Minibinder design against the tRNA nuclease CdiA C-terminal domain-containing protein

The target was a bacterial tRNA nuclease CdiA C-terminal domain-containing protein.

Target sequence: MSKKYEVVVKTDLIDSPHDHEMTAAVILAHHFKTNVIFLRPERKKTPDIEANGTKWEVKSPKGDGRKTIDNNLRTARKQSHNIVIDLRRAKLHQKKAEARIRYYLASGPHDIKRLKIITKARKIIDIL

Starting minibinder sequence: MSEEEIEELASRDSEIPLEGMSEEELAKLVIRLVKAAIRQLEEEGRPVDVYIRVVIEEDEEDDPYYVIKIIILERRR

The predicted pose of the binder on its target:
């Protein structure tokens, strides 16, 4: 065995991860080749996961408009400087969603440090 | 896998090797195990923490395979 890494869920959580969140965690673990740990909410605004020494907020938009992308980025920034946008459930065409994300980042000041996209083909794109 | 099997596995130290499973299928199975573990803890009030670990093993030949490990630890204060 040349590599082992894990996704960890601790059941003292009040809420279990949703199906799509667990899938995203497995995809990220493959990408990073590292452990992914679901974080327990402590207060109002706790990032969803820790991966590769970094705490990430994962958003999985379902809508089809530019407003959906903007709203998800705005809310995710409140939780973490490191954001994953999981497009697997988005109705918006992937290339349009990617373009809107890049436009958002270019259009004004923001505090986003890292941004990754999970594509509908389950691949990772590094935006930042 | 039946709900009875899920509940049995979630109640004790267990190891579930899986082959040929997509990430989505794996995630659904893990969530079933997590929910079963939470339900049992709430109903029985056992002083334990249950960890569900999805071990991803890759070799040089590419295809990953998964092992779900269920670990029950006495709760400490």
């Amino acid at each position: 065995m040349s590599k082992k890494y894990e996704v960890v869920v601790k059941t003292d959580l009040i809420d279990s991860p949703h199906d799509h969140e667990m899938t995203a965690a497995v995809i990220l673990a493959h990408h990073f080749k590292t452990n992914v740990i679901f974080l327990r909410p402590e207060r109002k605004k706790t990032p969803d996961i820790e991966a590769n020494g970094t705490k990430w907020e994962v958003k999985s938009p379902k809508g089809d408009g530019r407003k959906t992308i903007d709203n998800n980025l705005r809310t995710a920034r409140k939780q973490s400087h490191n954001i994953v946008i999981d497009l697997r459930r988005a109705k918006l065409h992937q290339k349009k969603a990617e373009a809107r994300i890049r436009y958002y980042l270019a259009s004004g000041p923001h505090d986003i440090k890292r941004l990754k996209i999970i594509t509908k083909a389950r691949k990772i794109i590094d935006i930042l | 896998m039946s709900e009875e099997e899920i509940e049995e596995l979630a109640s004790r130290d267990s190891e579930i090797p899986l082959e040929g499973m997509s990430e989505e299928e794996l995630a659904k199975l893990v969530i079933r195990l997590v929910k079963a573990a939470i339900r049992q803890l709430e109903e029985e009030g056992r002083p334990v923490d249950v960890y569900i670990r999805v071990v991803i093993e890759e070799d040089e030949e590419d295809d990953p395979y998964y092992v779900i490990k269920i670990i029950i630890l006495e709760r400490r204060r």

All structures and outcomes below were computed with a structural model, so they are plausible predictions that no experiment has checked.

Round 1 changed K to L at position 35, in the binder's second helix, where the lysine only grazed target S16. Predicted affinity fell sharply. The model could not place the variant on the target with confidence. So faint a contact did not explain the loss, although the lysine's charge may have mattered.

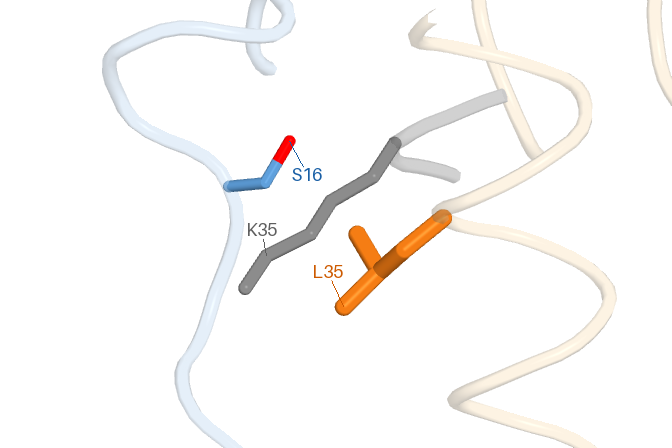
K to L at position 35 beside target S16, with the old side chain in gray, the new one in orange and the target in blue. Only one of the repeated predictions is pictured each time, with dashes for its possible hydrogen bonds; the text follows the consensus of the predictions, so the two can differ.

Round 2 changed the same lysine at the edge of target S16, this time K to E at position 35. The variant was predicted to bind far more weakly than the parent sequence, and no reliable complex emerged. Leucine and glutamate both suit helices, so the shared loss of positive charge seemed a likelier cause than damage to the helix.

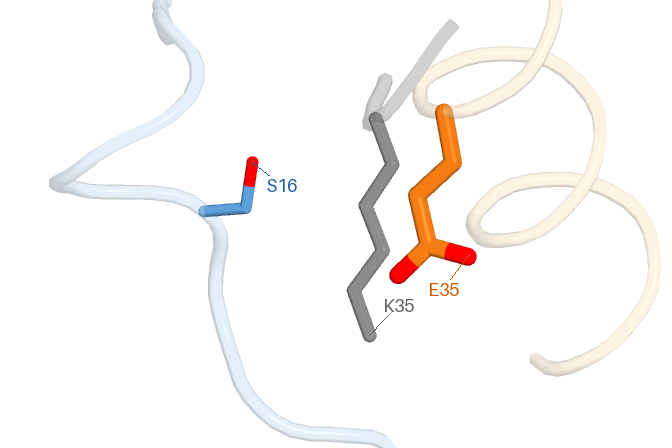
K to E at position 35, shown with target S16.

In round 3 the change was I to V at position 52, in the binder's second strand, where the isoleucine's backbone was hydrogen-bonded to that of target V9. This was predicted to destabilize the complex severely, and the binder's placement became uncertain. Valine can make the same backbone bonds, which suggested that isoleucine's extra carbon supplied packing needed to hold the strand in position.

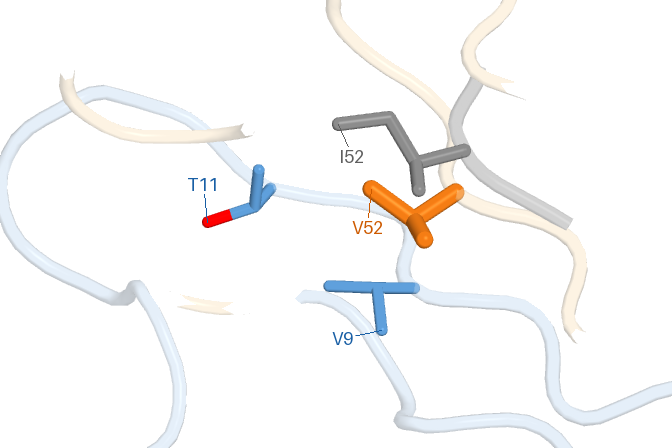
I to V at position 52, near target V9 and T11.

Round 4 changed L to F at position 41, a second-helix residue that brushed target T11. The change was predicted to be harmless but brought no gain, and it was not kept. F41 made no consistent contact with the target, so the position probably lay too far out for a larger hydrophobic group to help.

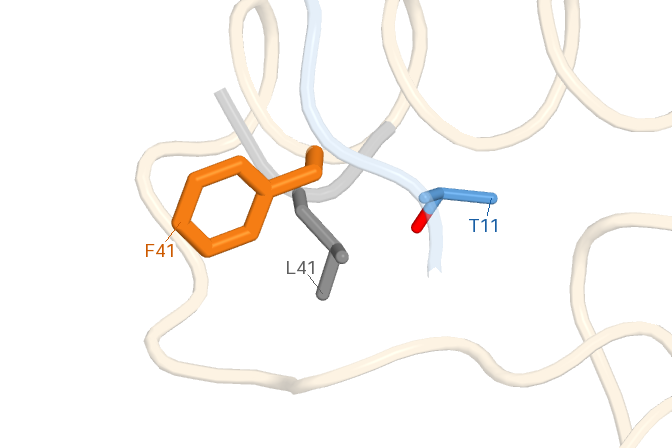
L to F at position 41, with target T11.

Round 5 changed Y to L at position 66, in the binder's third strand, where the tyrosine formed a hydrogen bond with target H30. The variant was predicted to bind much worse and had no dependable binding orientation. Leucine has neither the hydroxyl nor the reach of the aromatic ring, and either loss could have been responsible.

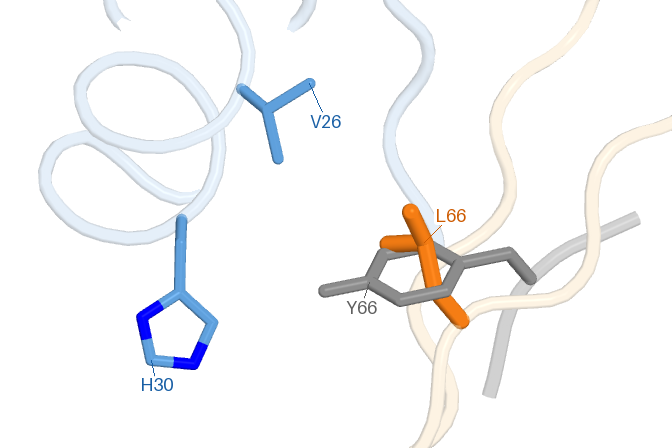
Y to L at position 66, with target V26 and H30.

Round 6 returned to the binder residue whose backbone paired with target V9, changing I to L at position 52. Predicted affinity dropped steeply, and the model settled on no clear complex. Leucine matches isoleucine in size but lacks the beta branching that favors strands. Taken with the valine result, this implied that both volume and shape mattered here.

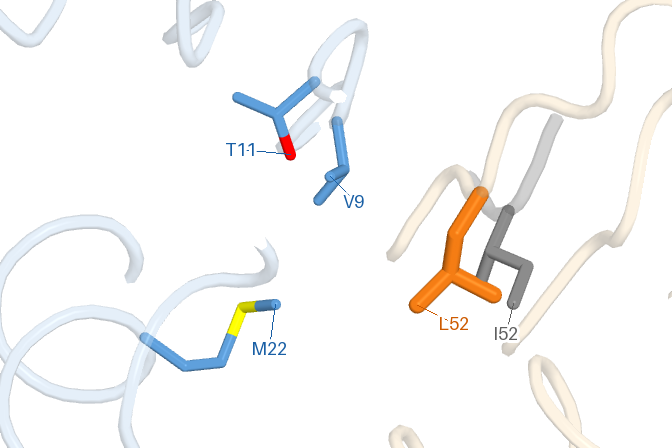
I to L at position 52, among target V9, T11 and M22.

Round 7 changed E to D at position 57, a second-strand residue that lay against target K4. Predicted affinity was essentially unchanged, and the parent sequence stayed as it was. D57 still rested on K4 and added a hydrogen bond to target S2. Elsewhere, binder R53 gained packing against target E6, while binder E58 lost its packing against target Y5. These shifts may have offset each other, with the negative charge beside K4 preserved.

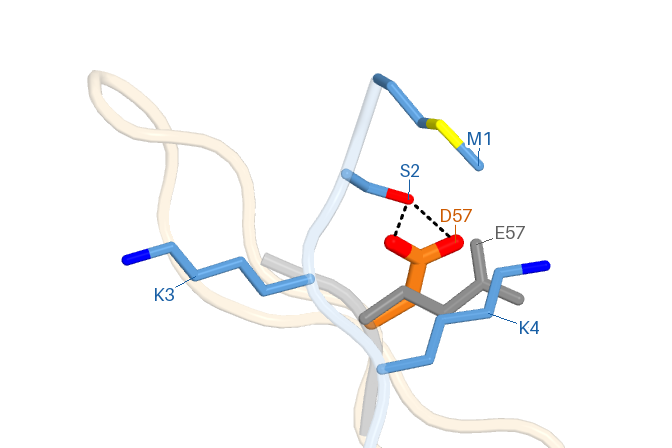
E to D at position 57, alongside target M1, S2, K3 and K4.

Round 8 changed A to S at position 27, in the second helix, where the alanine sat against target M22 and T23. The variant was predicted to bind more tightly and became the parent sequence. S27 kept both contacts and formed hydrogen bonds to the side chain and backbone of target T23. Serine probably suited this spot because it offered the threonine a polar partner while adding little bulk. Farther away, binder I38 now met target S16, binder R53 packed against target E6, and binder E60 hydrogen-bonded to the backbone of target M1.

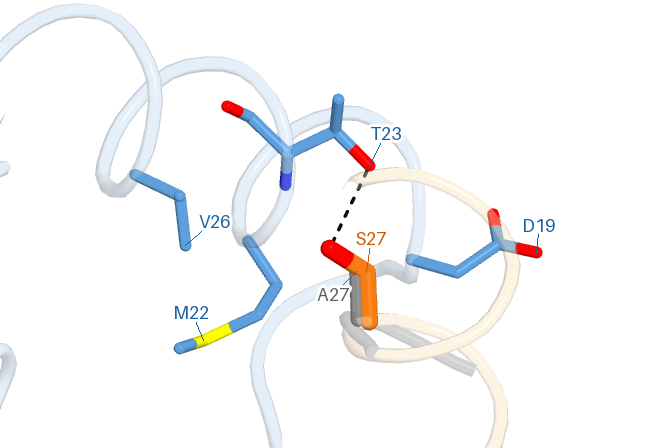
A to S at position 27, with target D19, M22, T23 and V26.

In round 9 the change was E to P at position 23, early in the second helix, where the glutamate formed a salt bridge with target R122. Predicted affinity rose, and P23 joined S27 in the parent sequence. The proline leaned against R122 in place of the salt bridge. Binder E24 gained a salt bridge with target R88 and binder Y66 gained packing against target V26, while binder I38 lost its contact with target S16. Proline is often well accepted in a helix's first turn, and its rigidity may have helped position the neighboring glutamate.

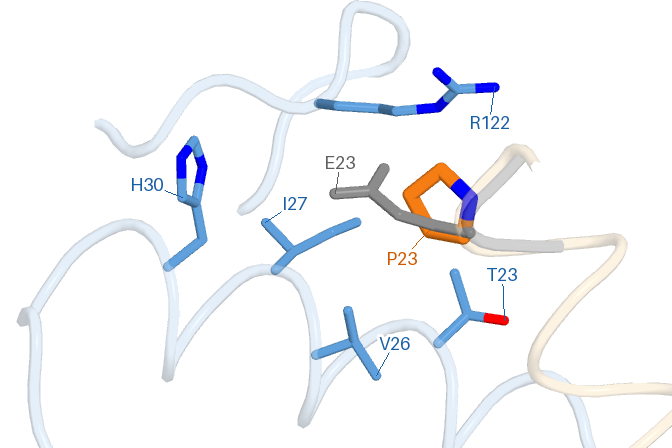
E to P at position 23, with target T23, V26, I27, H30 and R122.

Round 10 changed S to L at position 27. In the parent sequence the serine touched target D19, M22 and T23 and was hydrogen-bonded to T23. The change was predicted to be very harmful, leaving no trustworthy bound structure. Leucine's side chain could not make those hydrogen bonds and was probably too large for the space between the binder and target helices.

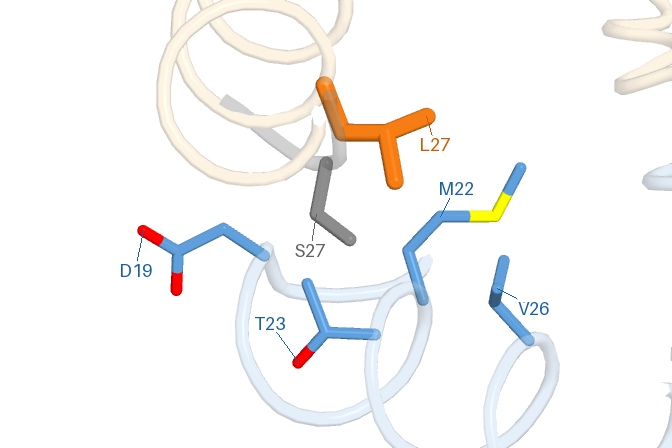
S to L at position 27, facing target D19, M22, T23 and V26.

Round 11 reversed a charge next to target K4, changing E to K at position 57 in the second strand. Much weaker binding was predicted, and the model was unsure where the binder belonged. Since aspartate had been tolerated, the position seemed to favor an acid, and a lysine may have been repelled by target K3 and K4.

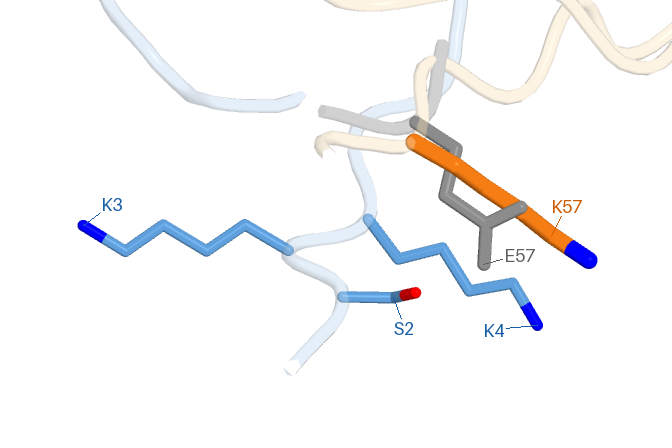
E to K at position 57, beside target S2, K3 and K4.

Round 12 changed I to Y at position 56. This second-strand isoleucine paired its backbone with target Y5 and packed against target Y5 and V26. The change was predicted to destabilize the complex greatly. No well-defined arrangement remained, possibly because the larger, more polar tyrosine did not fit the hydrophobic space between the target's strand and helix.

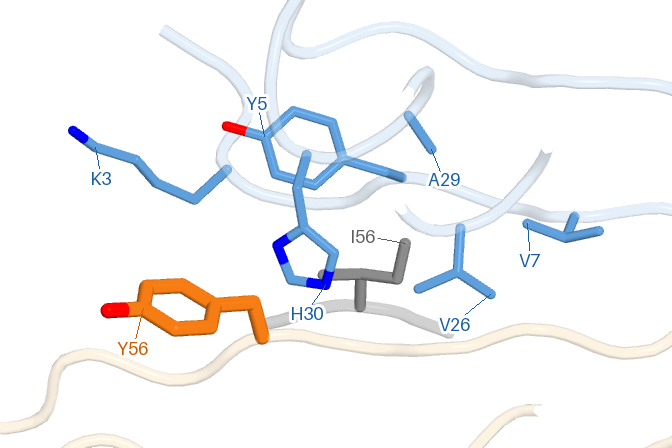
I to Y at position 56, with target K3, Y5, V7, V26, A29 and H30.

In round 13 the change was D to E at position 59, a binder loop residue in glancing contact with target S2. The variant was predicted to bind about as well as the parent sequence and was not carried forward. E59 only skimmed target M1 and S2, so lengthening this peripheral acid apparently gave it nothing firm to hold.

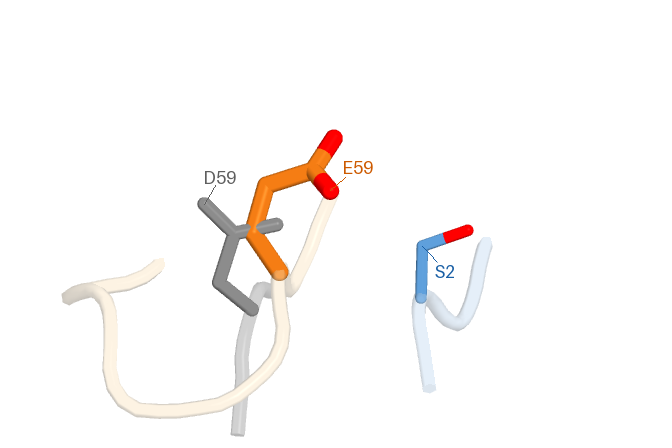
D to E at position 59, near target S2.

Round 14 changed I to Q at position 56, again replacing the isoleucine that lay against target Y5 and V26. Predicted affinity fell a long way, and the binder could not be reliably positioned. Glutamine and tyrosine differ in size, but both bring a polar group and lack beta branching, which pointed to a need for a compact, hydrophobic strand residue.

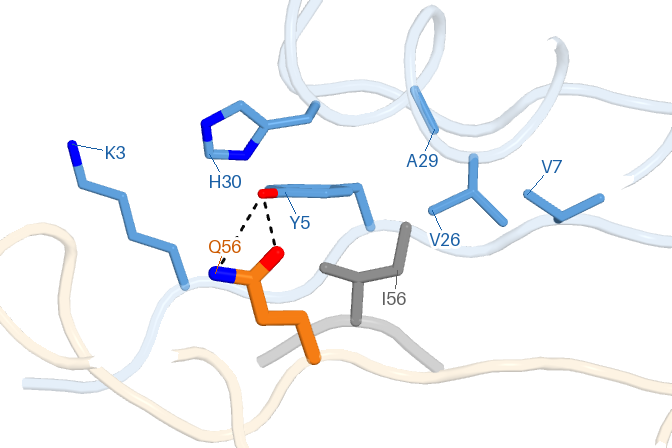
I to Q at position 56, among target K3, Y5, V7, V26, A29 and H30.

Round 15 changed E to Y at position 58, in the second strand. The glutamate paired its backbone with target K3, hydrogen-bonded to target Y5 and H30, and formed a salt bridge with target K33, while also packing against Y5 and K33. The variant was predicted to bind worse. Y58 lay against target Y5, H30 and K33 and hydrogen-bonded to the latter two, but the salt bridge, the backbone pairing and the hydrogen bond to Y5 were gone. The ring's contacts apparently did not make up for them.

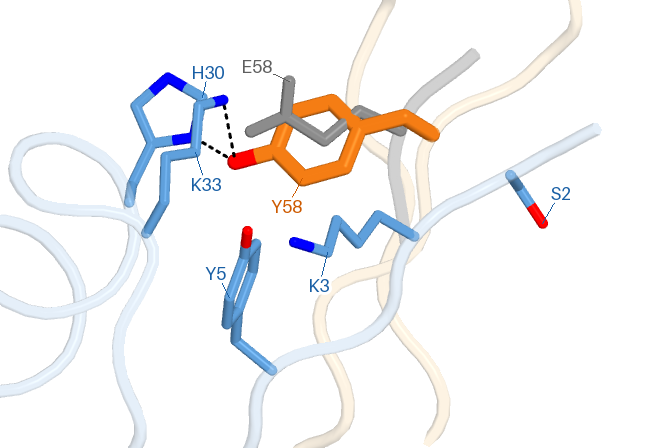
E to Y at position 58, with target S2, K3, Y5, H30 and K33.

Round 16 changed K to S at position 28, a second-helix residue that only just reached target D19. This was predicted to be harmful. S28 had a similarly marginal contact with D19, so direct contacts did not account for the result. A longer-range attraction between the lysine and the aspartate may have been lost, or serine may have supported the helix less well.

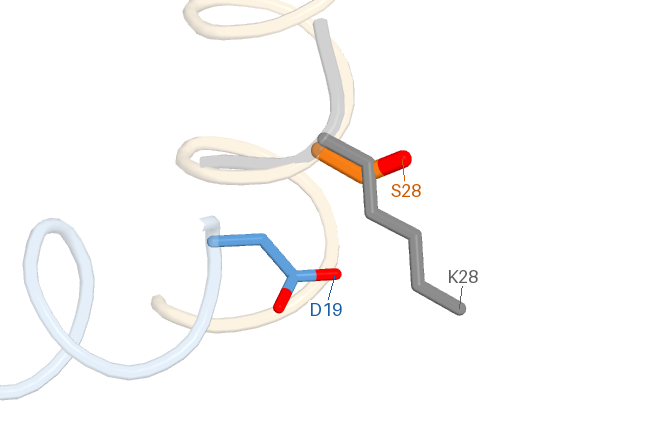
K to S at position 28, beside target D19.

Round 17 changed I to V at position 31, in the second helix, where the isoleucine rested on target P17, H18 and D19. The variant was predicted to bind better, and V31 entered the parent sequence. The valine retained only the contact with D19. Binder K35 and I38 now both packed against target S16, while binder V54 lost contact with target M22 and binder V55 with target K4. Trimming the side chain may have let the following turns of the helix settle closer to the target loop.

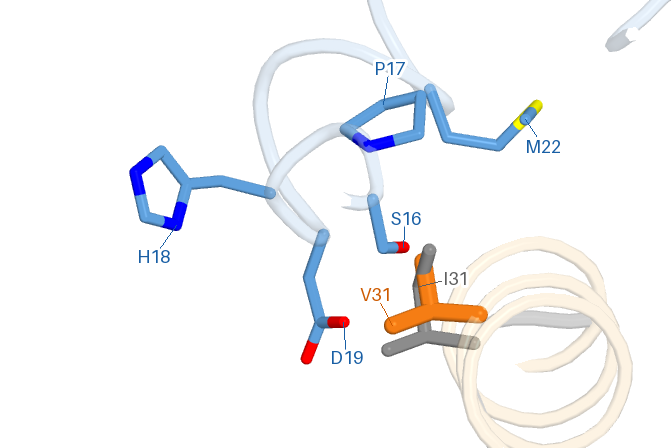
I to V at position 31, with target S16, P17, H18, D19 and M22.

Round 18 changed S to F at position 27, where the serine touched target M22 and T23 and was hydrogen-bonded to T23. A large fall in affinity was predicted, with no convincing bound orientation. As with leucine, the likely causes were lost hydrogen bonds and too much bulk between the helices.

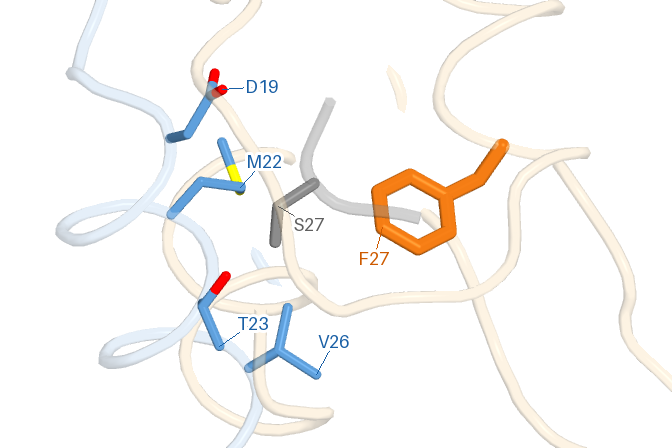
S to F at position 27, overlaid on the parent sequence's pose, with target D19, M22, T23 and V26.

The best design overall was the one from round 17, which carried E to P at position 23, A to S at position 27 and I to V at position 31. It was predicted to bind far more tightly than the starting design, and its interface was modelled with confidence.

Final minibinder sequence: MSEEEIEELASRDSEIPLEGMSPEELSKLVVRLVKAAIRQLEEEGRPVDVYIRVVIEEDEEDDPYYVIKIIILERRR

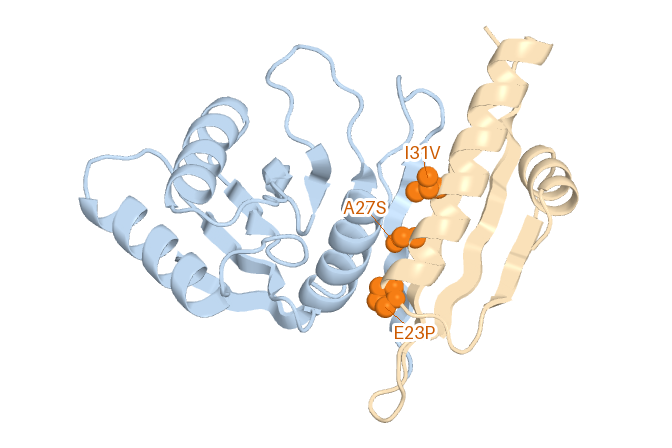
The whole final complex, with the target in pale blue, the binder in pale orange and the side chains that differ from the start as orange spheres.

The predictions favored a binder that held this target with a strand and a helix. Along the strand, binder V50, I52, V54, I56 and E58 paired backbones with target T11, V9, V7, Y5 and K3, and binder R53 formed a salt bridge with target E6. Side chains mattered even where the visible bond ran through the backbone. The model preferred isoleucine at binder positions 52 and 56, an acid at 57 beside target K4, and glutamate at 58 to reach target Y5, H30 and K33. On the next strand it preferred tyrosine at 66, near target V26 and H30.

Along the binder's helix, the predictions favored proline at 23, next to the E24 that bridged to target R88 and R122. They also favored a small hydrogen-bonding residue at 27 against target T23, valine at 31 by target D19, and lysines at 28 and 35, however light their contacts looked. Changes at the peripheral binder positions 41 and 59 made little predicted difference. The model argued against bulk at 27, polar groups at 56, a positive charge at 57, tyrosine at 58, leucine at 66, loss of either lysine, and even conservative replacements at 52.